Designing an antibody Fv against a cyanobacterial DUF433 protein

The binder covers a surface of the DUF433 domain-containing protein from Cyanophyceae made mostly of loops and neighboring helices, where exposed hydrophobic side chains lie among arginines and aspartates. All structures and outcomes here are computed, not measured.

Target sequence: MAWSLPQLRDSVLGDRPVITGTRVSVQRVAAWYKMGLNAEAIVERMGNLNLAQVYAALTYYHANRAEIEGYLSN

Starting design: VH: DVQLVESGGGLVQPGGSRKLSCAASGFPFKYRGMHWVRQAPEKGLEWVAYINKNGSKIYYADTVKGRFTISRDNPKNTLFLQMTSLRSEDTAMYYCARNEHFLEAETYVMDVWGAGTTVTVSS VL: DIQLTQSPASLAVSLGQRVTISCRASESVDDGGVKDLQWYQQKPGQPPKLLIYAGSNLASGVPARFSGSGSGTDFSLNIHPVEEDDIAMYFCQQLSSKGATFGGGTKLEIK

In silico complex, binder last:
């Protein structure tokens, strides 16, 4: 059996990572996280994400902080 | 202070070539995607091309594919449009426009436009 | 390419009236819950200015008398009440993974 994990994709203009099956960017999840929300609070706030998707986005953010911080300051 | 200034327009014969420039100032150009949009005299807007911040994603309108090349020189804050095999229907005002991402809506817009440069293709 | 058809091509109305401009897409512009449909205003001799993004969101500094609605393939721009400053061309615009397209434009005049 292949493992099933949430995937990321390029945004429509190829400029930032987005949670596959949604339009929600890793940047948007990271912004809530940096405001002090934990993953559960982000799920409650966003309404259209599950916990696995939020953790996938945060995992990408922590592995690629310079990239995502660049989007946030831009 | 944010400004886009197009240049390089003018009269050109059918089948000819022309390279347009767009000089950007007042913002960190290297972090922003860019568009070219044209408007024929007394006509509507036609999107021409897009290039993302590092050039890894480039899109063209079908009407210009294979003839036009969008590029950028980030150290010089300059966007380019190389046009070849020009036709009379390419006659237009050419605008460069800055791409903007609205995080809360996760959508893209063209938020800052230059004043345009005119290309006239005529024998 | 997604084709955008605007109607009417032109119209003239009296000050204070309501204007509705239609934009129909050849296929849905809804993607992941986002309506990738924008409206721009272009006054004579000027570049376009953003009015509405993502179907119904007002851009910063745009008066509340402008509004956008619609979903899927059918979208509308509403202006009420129309003021003299609104004399312009209006364009809808979609964005997809293959780039952007504009509608043919609608010319608004005051009679």
């Amino acid at each position: 059996m292949a493992w099933s994990l949430p995937q990321l994709r390029d945004s429509v203009l190829g400029d930032r990572p987005v949670i596959t099956g949604t339009r929600v960017s890793v940047q948007r999840v990271a912004a809530w996280y940096k405001m002090g929300l934990n993953a559960e609070a982000i799920v409650e706030r966003m309404g259209n994400l599950n916990l696995a998707q939020v953790y996938a986005a945060l995992t990408y953010y922590h592995a690629n902080r310079a990239e995502i911080e660049g989007y946030l300051s831009n | 202070d944010v400004q886009l200034v197009e240049s390089g327009g003018g009269l050109v014969q059918p089948g000819g070539s022309r390279k347009l420039s767009c000089a950007a100032s007042g913002f960190p150009f290297k972090y922003r995607g860019m568009h070219w949009v044209r408007q024929a005299p007394e006509k509507g807007l036609e999107w021409v091309a897009y290039i993302n911040k590092n050039g890894s994603k480039i899109y063209y309108a079908d009407t210009v594919k294979g003839r036009f090349t969008i590029s950028r020189d980030n150290p010089k804050n300059t966007l380019f449009l190389q046009m070849t095999s020009l036709r009379s229907e390419d006659t237009a005002m050419y605008y460069c426009a800055r791409n903007e991402h609205f995080l809360e809506a996760e959508t893209y817009v063209m938020d800052v436009w230059g004043a345009g440069t005119t290309v006239t293709v005529s024998s | 390419d997604i084709q955008l058809t605007q109607s009417p091509a032109s119209l003239a109305v009296s000050l204070g009236q309501r204007v509705t401009i239609s934009c129909r897409a050849s296929e849905s512009v809804d993607d992941g819950g986002v309506k990738d449909l924008q409206w721009y205003q272009q006054k004579p001799g000027q570049p376009p200015k953003l009015l509405i993004y993502a179907g119904s969101n007002l851009a910063s500094g745009v008066p509340a008398r402008f509004s956008g609605s619609g979903s899927g393939t059918d979208f509308s721009l509403n202006i009420h009440p129309v003021e003299e400053d609104d004399i312009a061309m209006y364009f809808c615009q979609q964005l997809s993974s293959k780039g952007a397209t504009f509608g043919g434009g609608t010319k608004l005049e005051i009679k």

Binder residues are marked HC (heavy chain) or LC (light chain), and unmarked residues are the target's. Numbering is sequential along each chain.

1. Problem: How do HC Y31I in CDR-H1 and HC Y50S and Y59R in CDR-H2 affect the starting design? Solution: They bring a large predicted loss. HC Tyr31 originally rests on Asn74, and the other two tyrosines on Leu13. Losing that aromatic cover may matter, but the variant cannot be placed reliably.

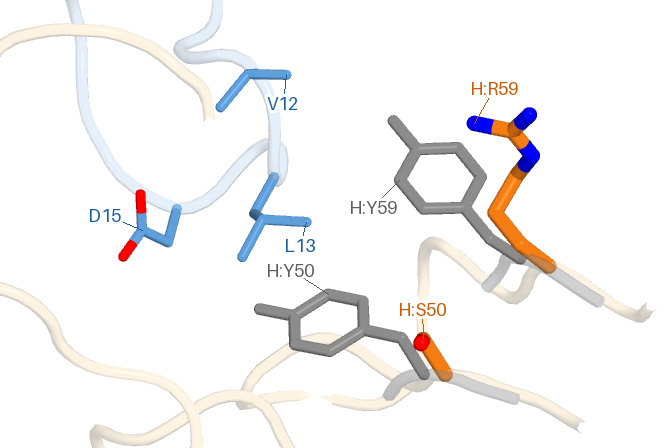
HC Y59R and Y50S are overlaid on the earlier pose near Val12, Leu13 and Asp15, with old side chains gray, new ones orange and target residues blue. Throughout, dashed lines are the polar contacts of just the one model drawn; only those that persist from model to model count as bonds in the text.

2. Problem: What does HC L103D in CDR-H3 do? Solution: It is predicted to be damaging. Leucine lies against Gln27 and Arg28, whereas aspartate keeps only Arg28. HC Glu106 also loses its hydrogen bonds to Ser25, suggesting that in this setting the change disturbs its own loop.

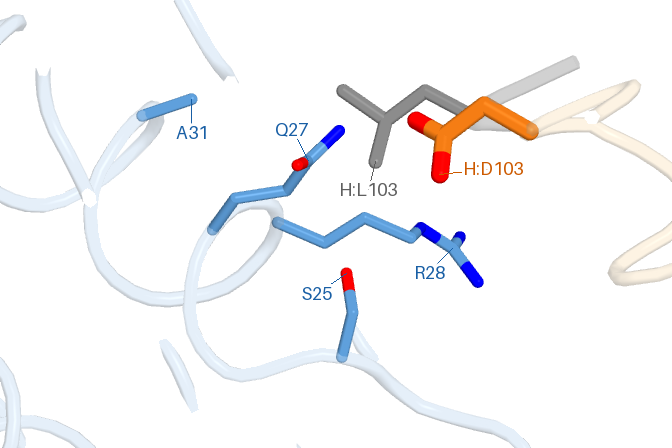
HC L103D appears beside Ser25, Gln27 and Arg28.

3. Problem: What follows from HC E106I in CDR-H3 with LC L95Y and S96P in CDR-L3? Solution: The variant is computed to be strongly unfavorable, with no dependable pose. Isoleucine cannot reproduce glutamate's hydrogen bonds to Ser25, and tyrosine may fit poorly where LC Leu95 meets Val12 and Leu13. LC Ser96 only grazes Val12, though proline could constrain its loop.

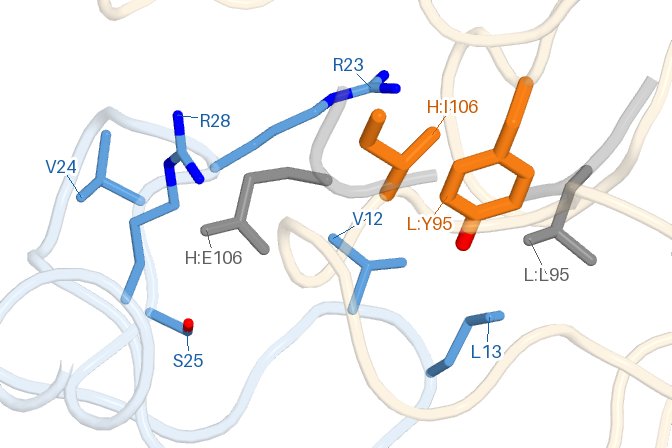
HC E106I and LC L95Y are shown with Val12, Leu13, Arg23 and Ser25.

4. Problem: How do HC H101V in CDR-H3 and LC S97T in CDR-L3 fare? Solution: They are predicted to be tolerated, without benefit, and are not kept. Valine stays against Arg16 but lacks histidine's hydrogen bond, while threonine merely brushes Val12 and Leu13.

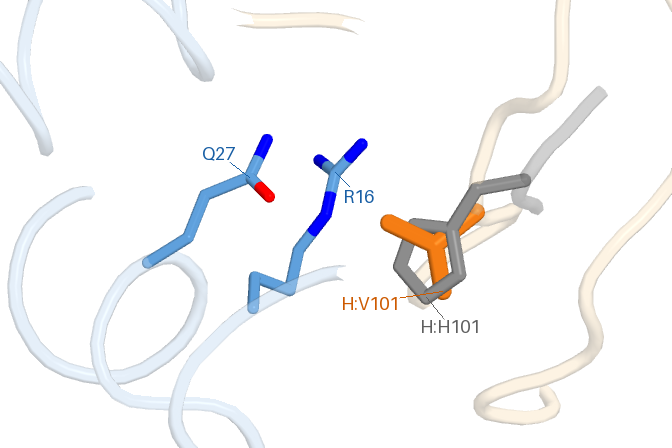
HC H101V is drawn with Arg16 and Gln27.

5. Problem: What happens with HC Y50W, HC L103Y and LC S97E? Solution: A large loss is predicted. Bigger rings could crowd Leu13 and the Gln27–Arg28 surface, while glutamate replaces a serine with no stable contact. Without a trustworthy pose, the cause remains uncertain.

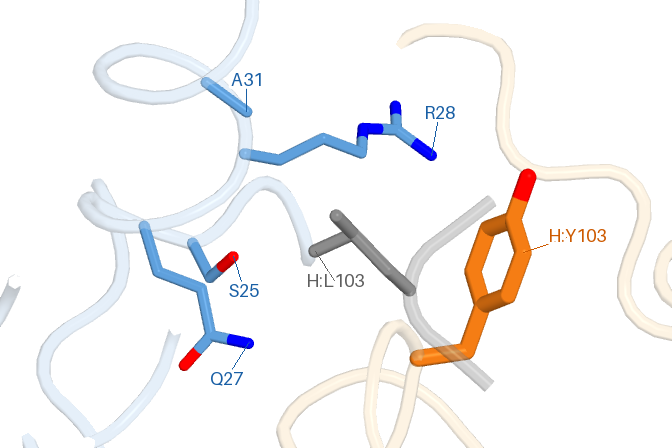
HC L103Y is shown near Gln27, Arg28 and Ala31.

6. Problem: What is the effect of LC G32L in CDR-L1? Solution: It is predicted to be advantageous and enters the working design. Glycine hardly reaches Arg23, but leucine lies across Gly21, Thr22 and Arg23, probably burying more of that loop.

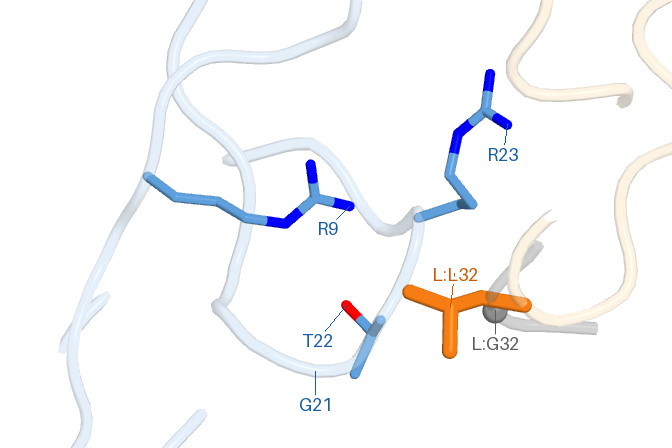
LC G32L appears with Gly21, Thr22 and Arg23.

7. Problem: How does HC N99S in CDR-H3 compare with the working design? Solution: It is computed to be neutral and is set aside. Serine gives up asparagine's hydrogen bond to Asp15, but HC Lys53 forms new ones to that residue, which may compensate.

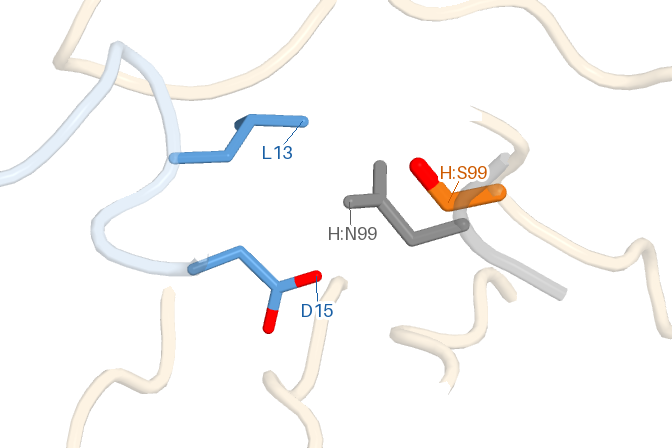
HC N99S is drawn beside Leu13 and Asp15.

8. Problem: What comes of HC H101L? Solution: This is a predicted gain, and it is kept. Leucine retains contact with Arg16 while giving up hydrogen bonds to Arg16 and Gln27. Elsewhere, HC Tyr31 reaches Glu67, and HC Arg32 bonds to the backbone of Gly70 and Tyr71. Leucine's longer reach may explain the contrast with valine, although that variant also differs at other positions.

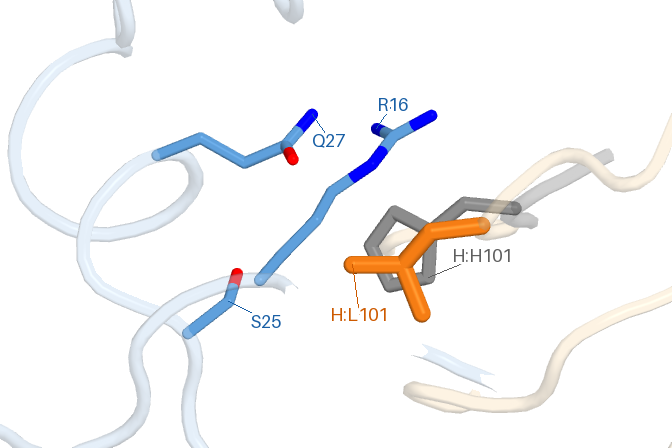
HC H101L is shown with Arg16, Ser25 and Gln27.

9. Problem: What if HC L103D comes with HC K30Q in CDR-H1 and LC K98N in CDR-L3? Solution: The combination is computed to be favorable, and all three carry forward. Aspartate now hydrogen-bonds to Ser25 and Gln27 while still lying against Gln27 and Arg28. HC Gln30 makes no lasting contact, and LC Asn98 just skims Leu13. Given variant 2, aspartate's value seems to depend on its surroundings, and no single change can be credited.

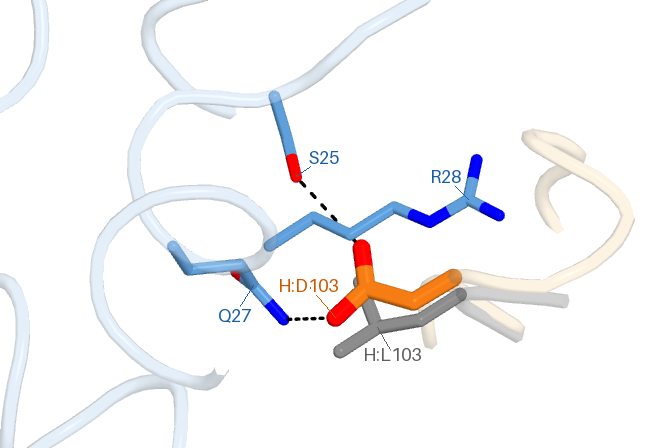
HC L103D is pictured among Ser25, Gln27 and Arg28.

10. Problem: What does LC D36W in CDR-L1 do? Solution: It is predicted to be severely damaging. Tryptophan touches Val12 but removes a salt bridge to Arg23. HC Glu106 gains its own bridge to that arginine, apparently an inadequate substitute.

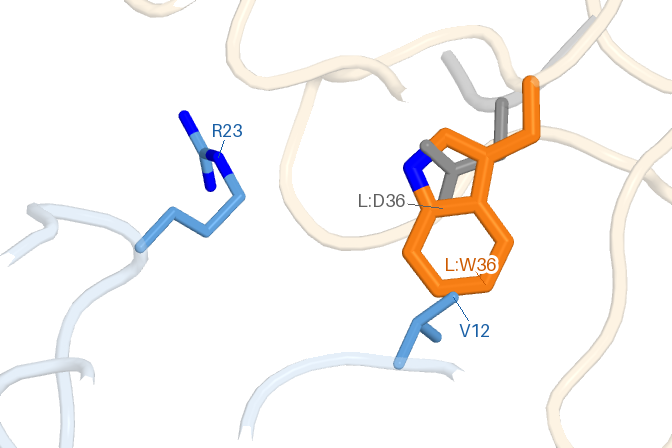
LC D36W appears with Val12 and Arg23.

11. Problem: How does HC Y50Q fare with LC L32K and V34R in CDR-L1? Solution: The predicted loss is large. Glutamine loses tyrosine's hydrogen bond to Asp15 and most contact with Leu13, and lysine leaves the Gly21–Arg23 loop. The new arginine puts positive charge beside Arg23, where repulsion is likely.

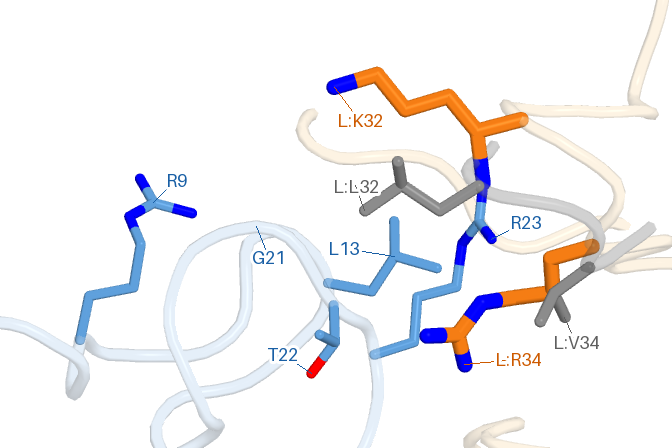
LC L32K and V34R are shown near Gly21, Thr22 and Arg23.

12. Problem: What results from HC K53G in CDR-H2 with HC Y108L in CDR-H3? Solution: The pair is predicted to be advantageous and joins the working design. Glycine drops lysine's salt bridge to Glu67 and hydrogen bond to Tyr71. Leucine keeps tyrosine's contact with Asp15 but not those with Ser11 and Val12. The contacts do not explain this gain.

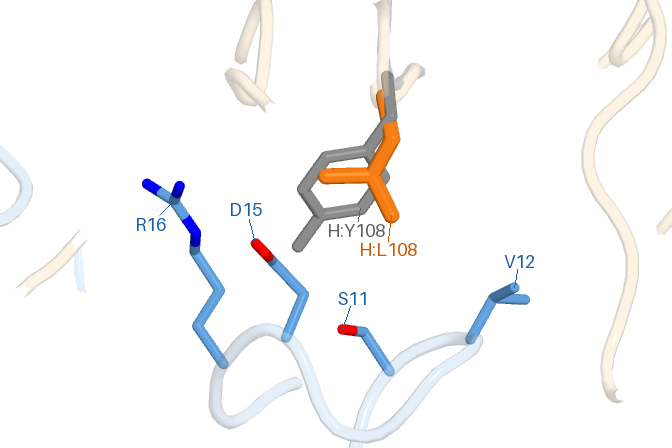
HC Y108L is drawn with Ser11, Val12 and Asp15.

13. Problem: What about HC N99R, HC D103L and LC N98Q? Solution: Together they are computed to be highly unfavorable. The heavy-chain changes remove hydrogen bonds to Asp15, Ser25 and Gln27, although leucine regains a backbone bond to Arg28. Glutamine loses a faint touch on Leu13, and HC Tyr50 and HC Tyr59 also come off that residue. Any of these losses could contribute.

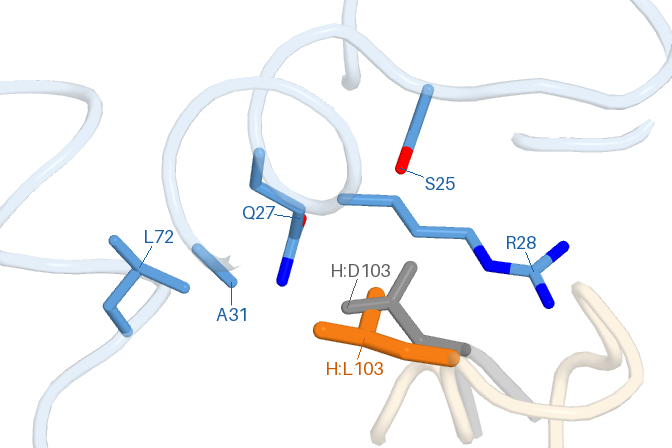
HC D103L appears beside Ser25, Gln27 and Arg28.

14. Problem: What is the effect of LC V34G? Solution: It is predicted to be tolerated, but is not adopted. Most of valine's contact with Arg23 disappears, which suggests that this contact contributes little.

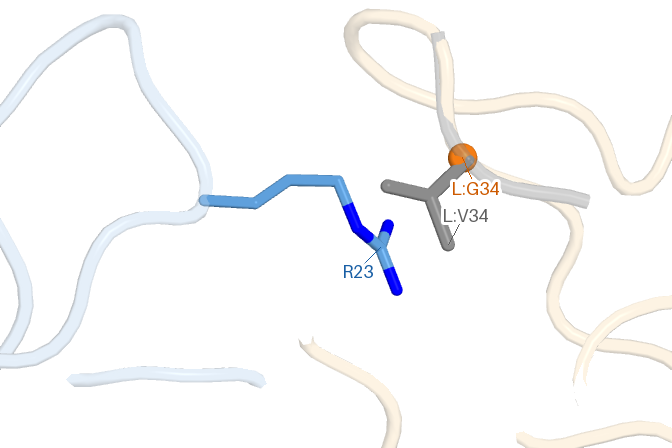
LC V34G is shown with Arg23.

15. Problem: How do HC E100T in CDR-H3, LC D31G in CDR-L1 and LC G99E in CDR-L3 fare? Solution: They give a large predicted loss. Salt bridges from HC Glu100 to Arg16 and from LC Asp31 to Arg23 vanish, the new glutamate finds no stable partner, and the binder shifts. Lost charge pairing is a plausible cause.

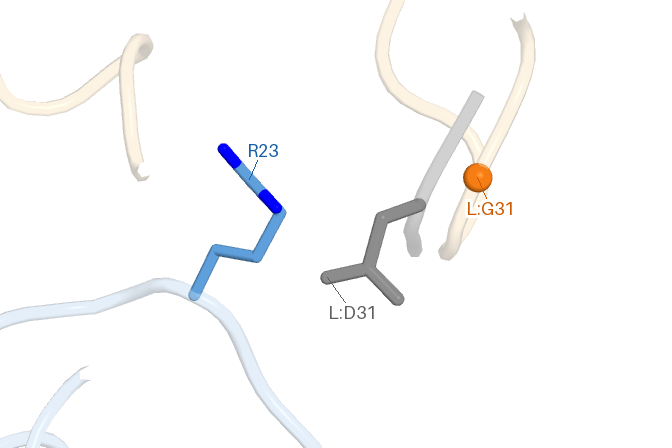
LC D31G is pictured beside Arg23.

The best design overall is variant 12, predicted to be far better than the start. It carries HC K30Q, K53G, H101L, L103D and Y108L with LC G32L and K98N.

Final design: VH: DVQLVESGGGLVQPGGSRKLSCAASGFPFQYRGMHWVRQAPEKGLEWVAYINGNGSKIYYADTVKGRFTISRDNPKNTLFLQMTSLRSEDTAMYYCARNELFDEAETLVMDVWGAGTTVTVSS VL: DIQLTQSPASLAVSLGQRVTISCRASESVDDLGVKDLQWYQQKPGQPPKLLIYAGSNLASGVPARFSGSGSGTDFSLNIHPVEEDDIAMYFCQQLSSNGATFGGGTKLEIK

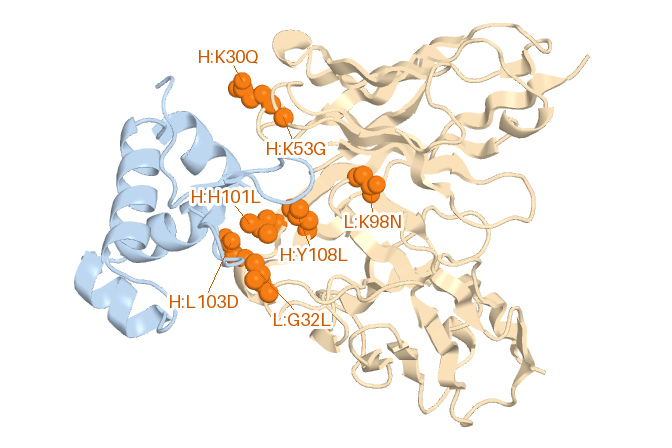
The final complex shows the target in pale blue and the binder in pale orange, with side chains that differ from the start as orange spheres.

The predictions favor surrounding Arg23 with acidic side chains at LC 31 and LC 36 and a leucine at LC 32, with single changes supporting the latter two. Near Arg16 they favor HC Glu100 and HC Leu101. The Val12–Leu13 patch takes hydrophobic cover from HC Tyr50, HC Tyr59 and LC Leu95, while Asp15 accepts hydrogen bonds from HC Tyr50 and the replaceable HC Asn99. HC Glu106 and, in a suitable setting, HC Asp103 supply polar partners along Ser25–Arg28. HC Tyr31 and HC Arg32 cover the helix around Gly70.

The predictions argue against removing the acids that face the arginines. Less certainly, because the evidence comes from combined changes, they also disfavor adding positive charge near Arg23 and either shrinking or enlarging the side chains over Leu13.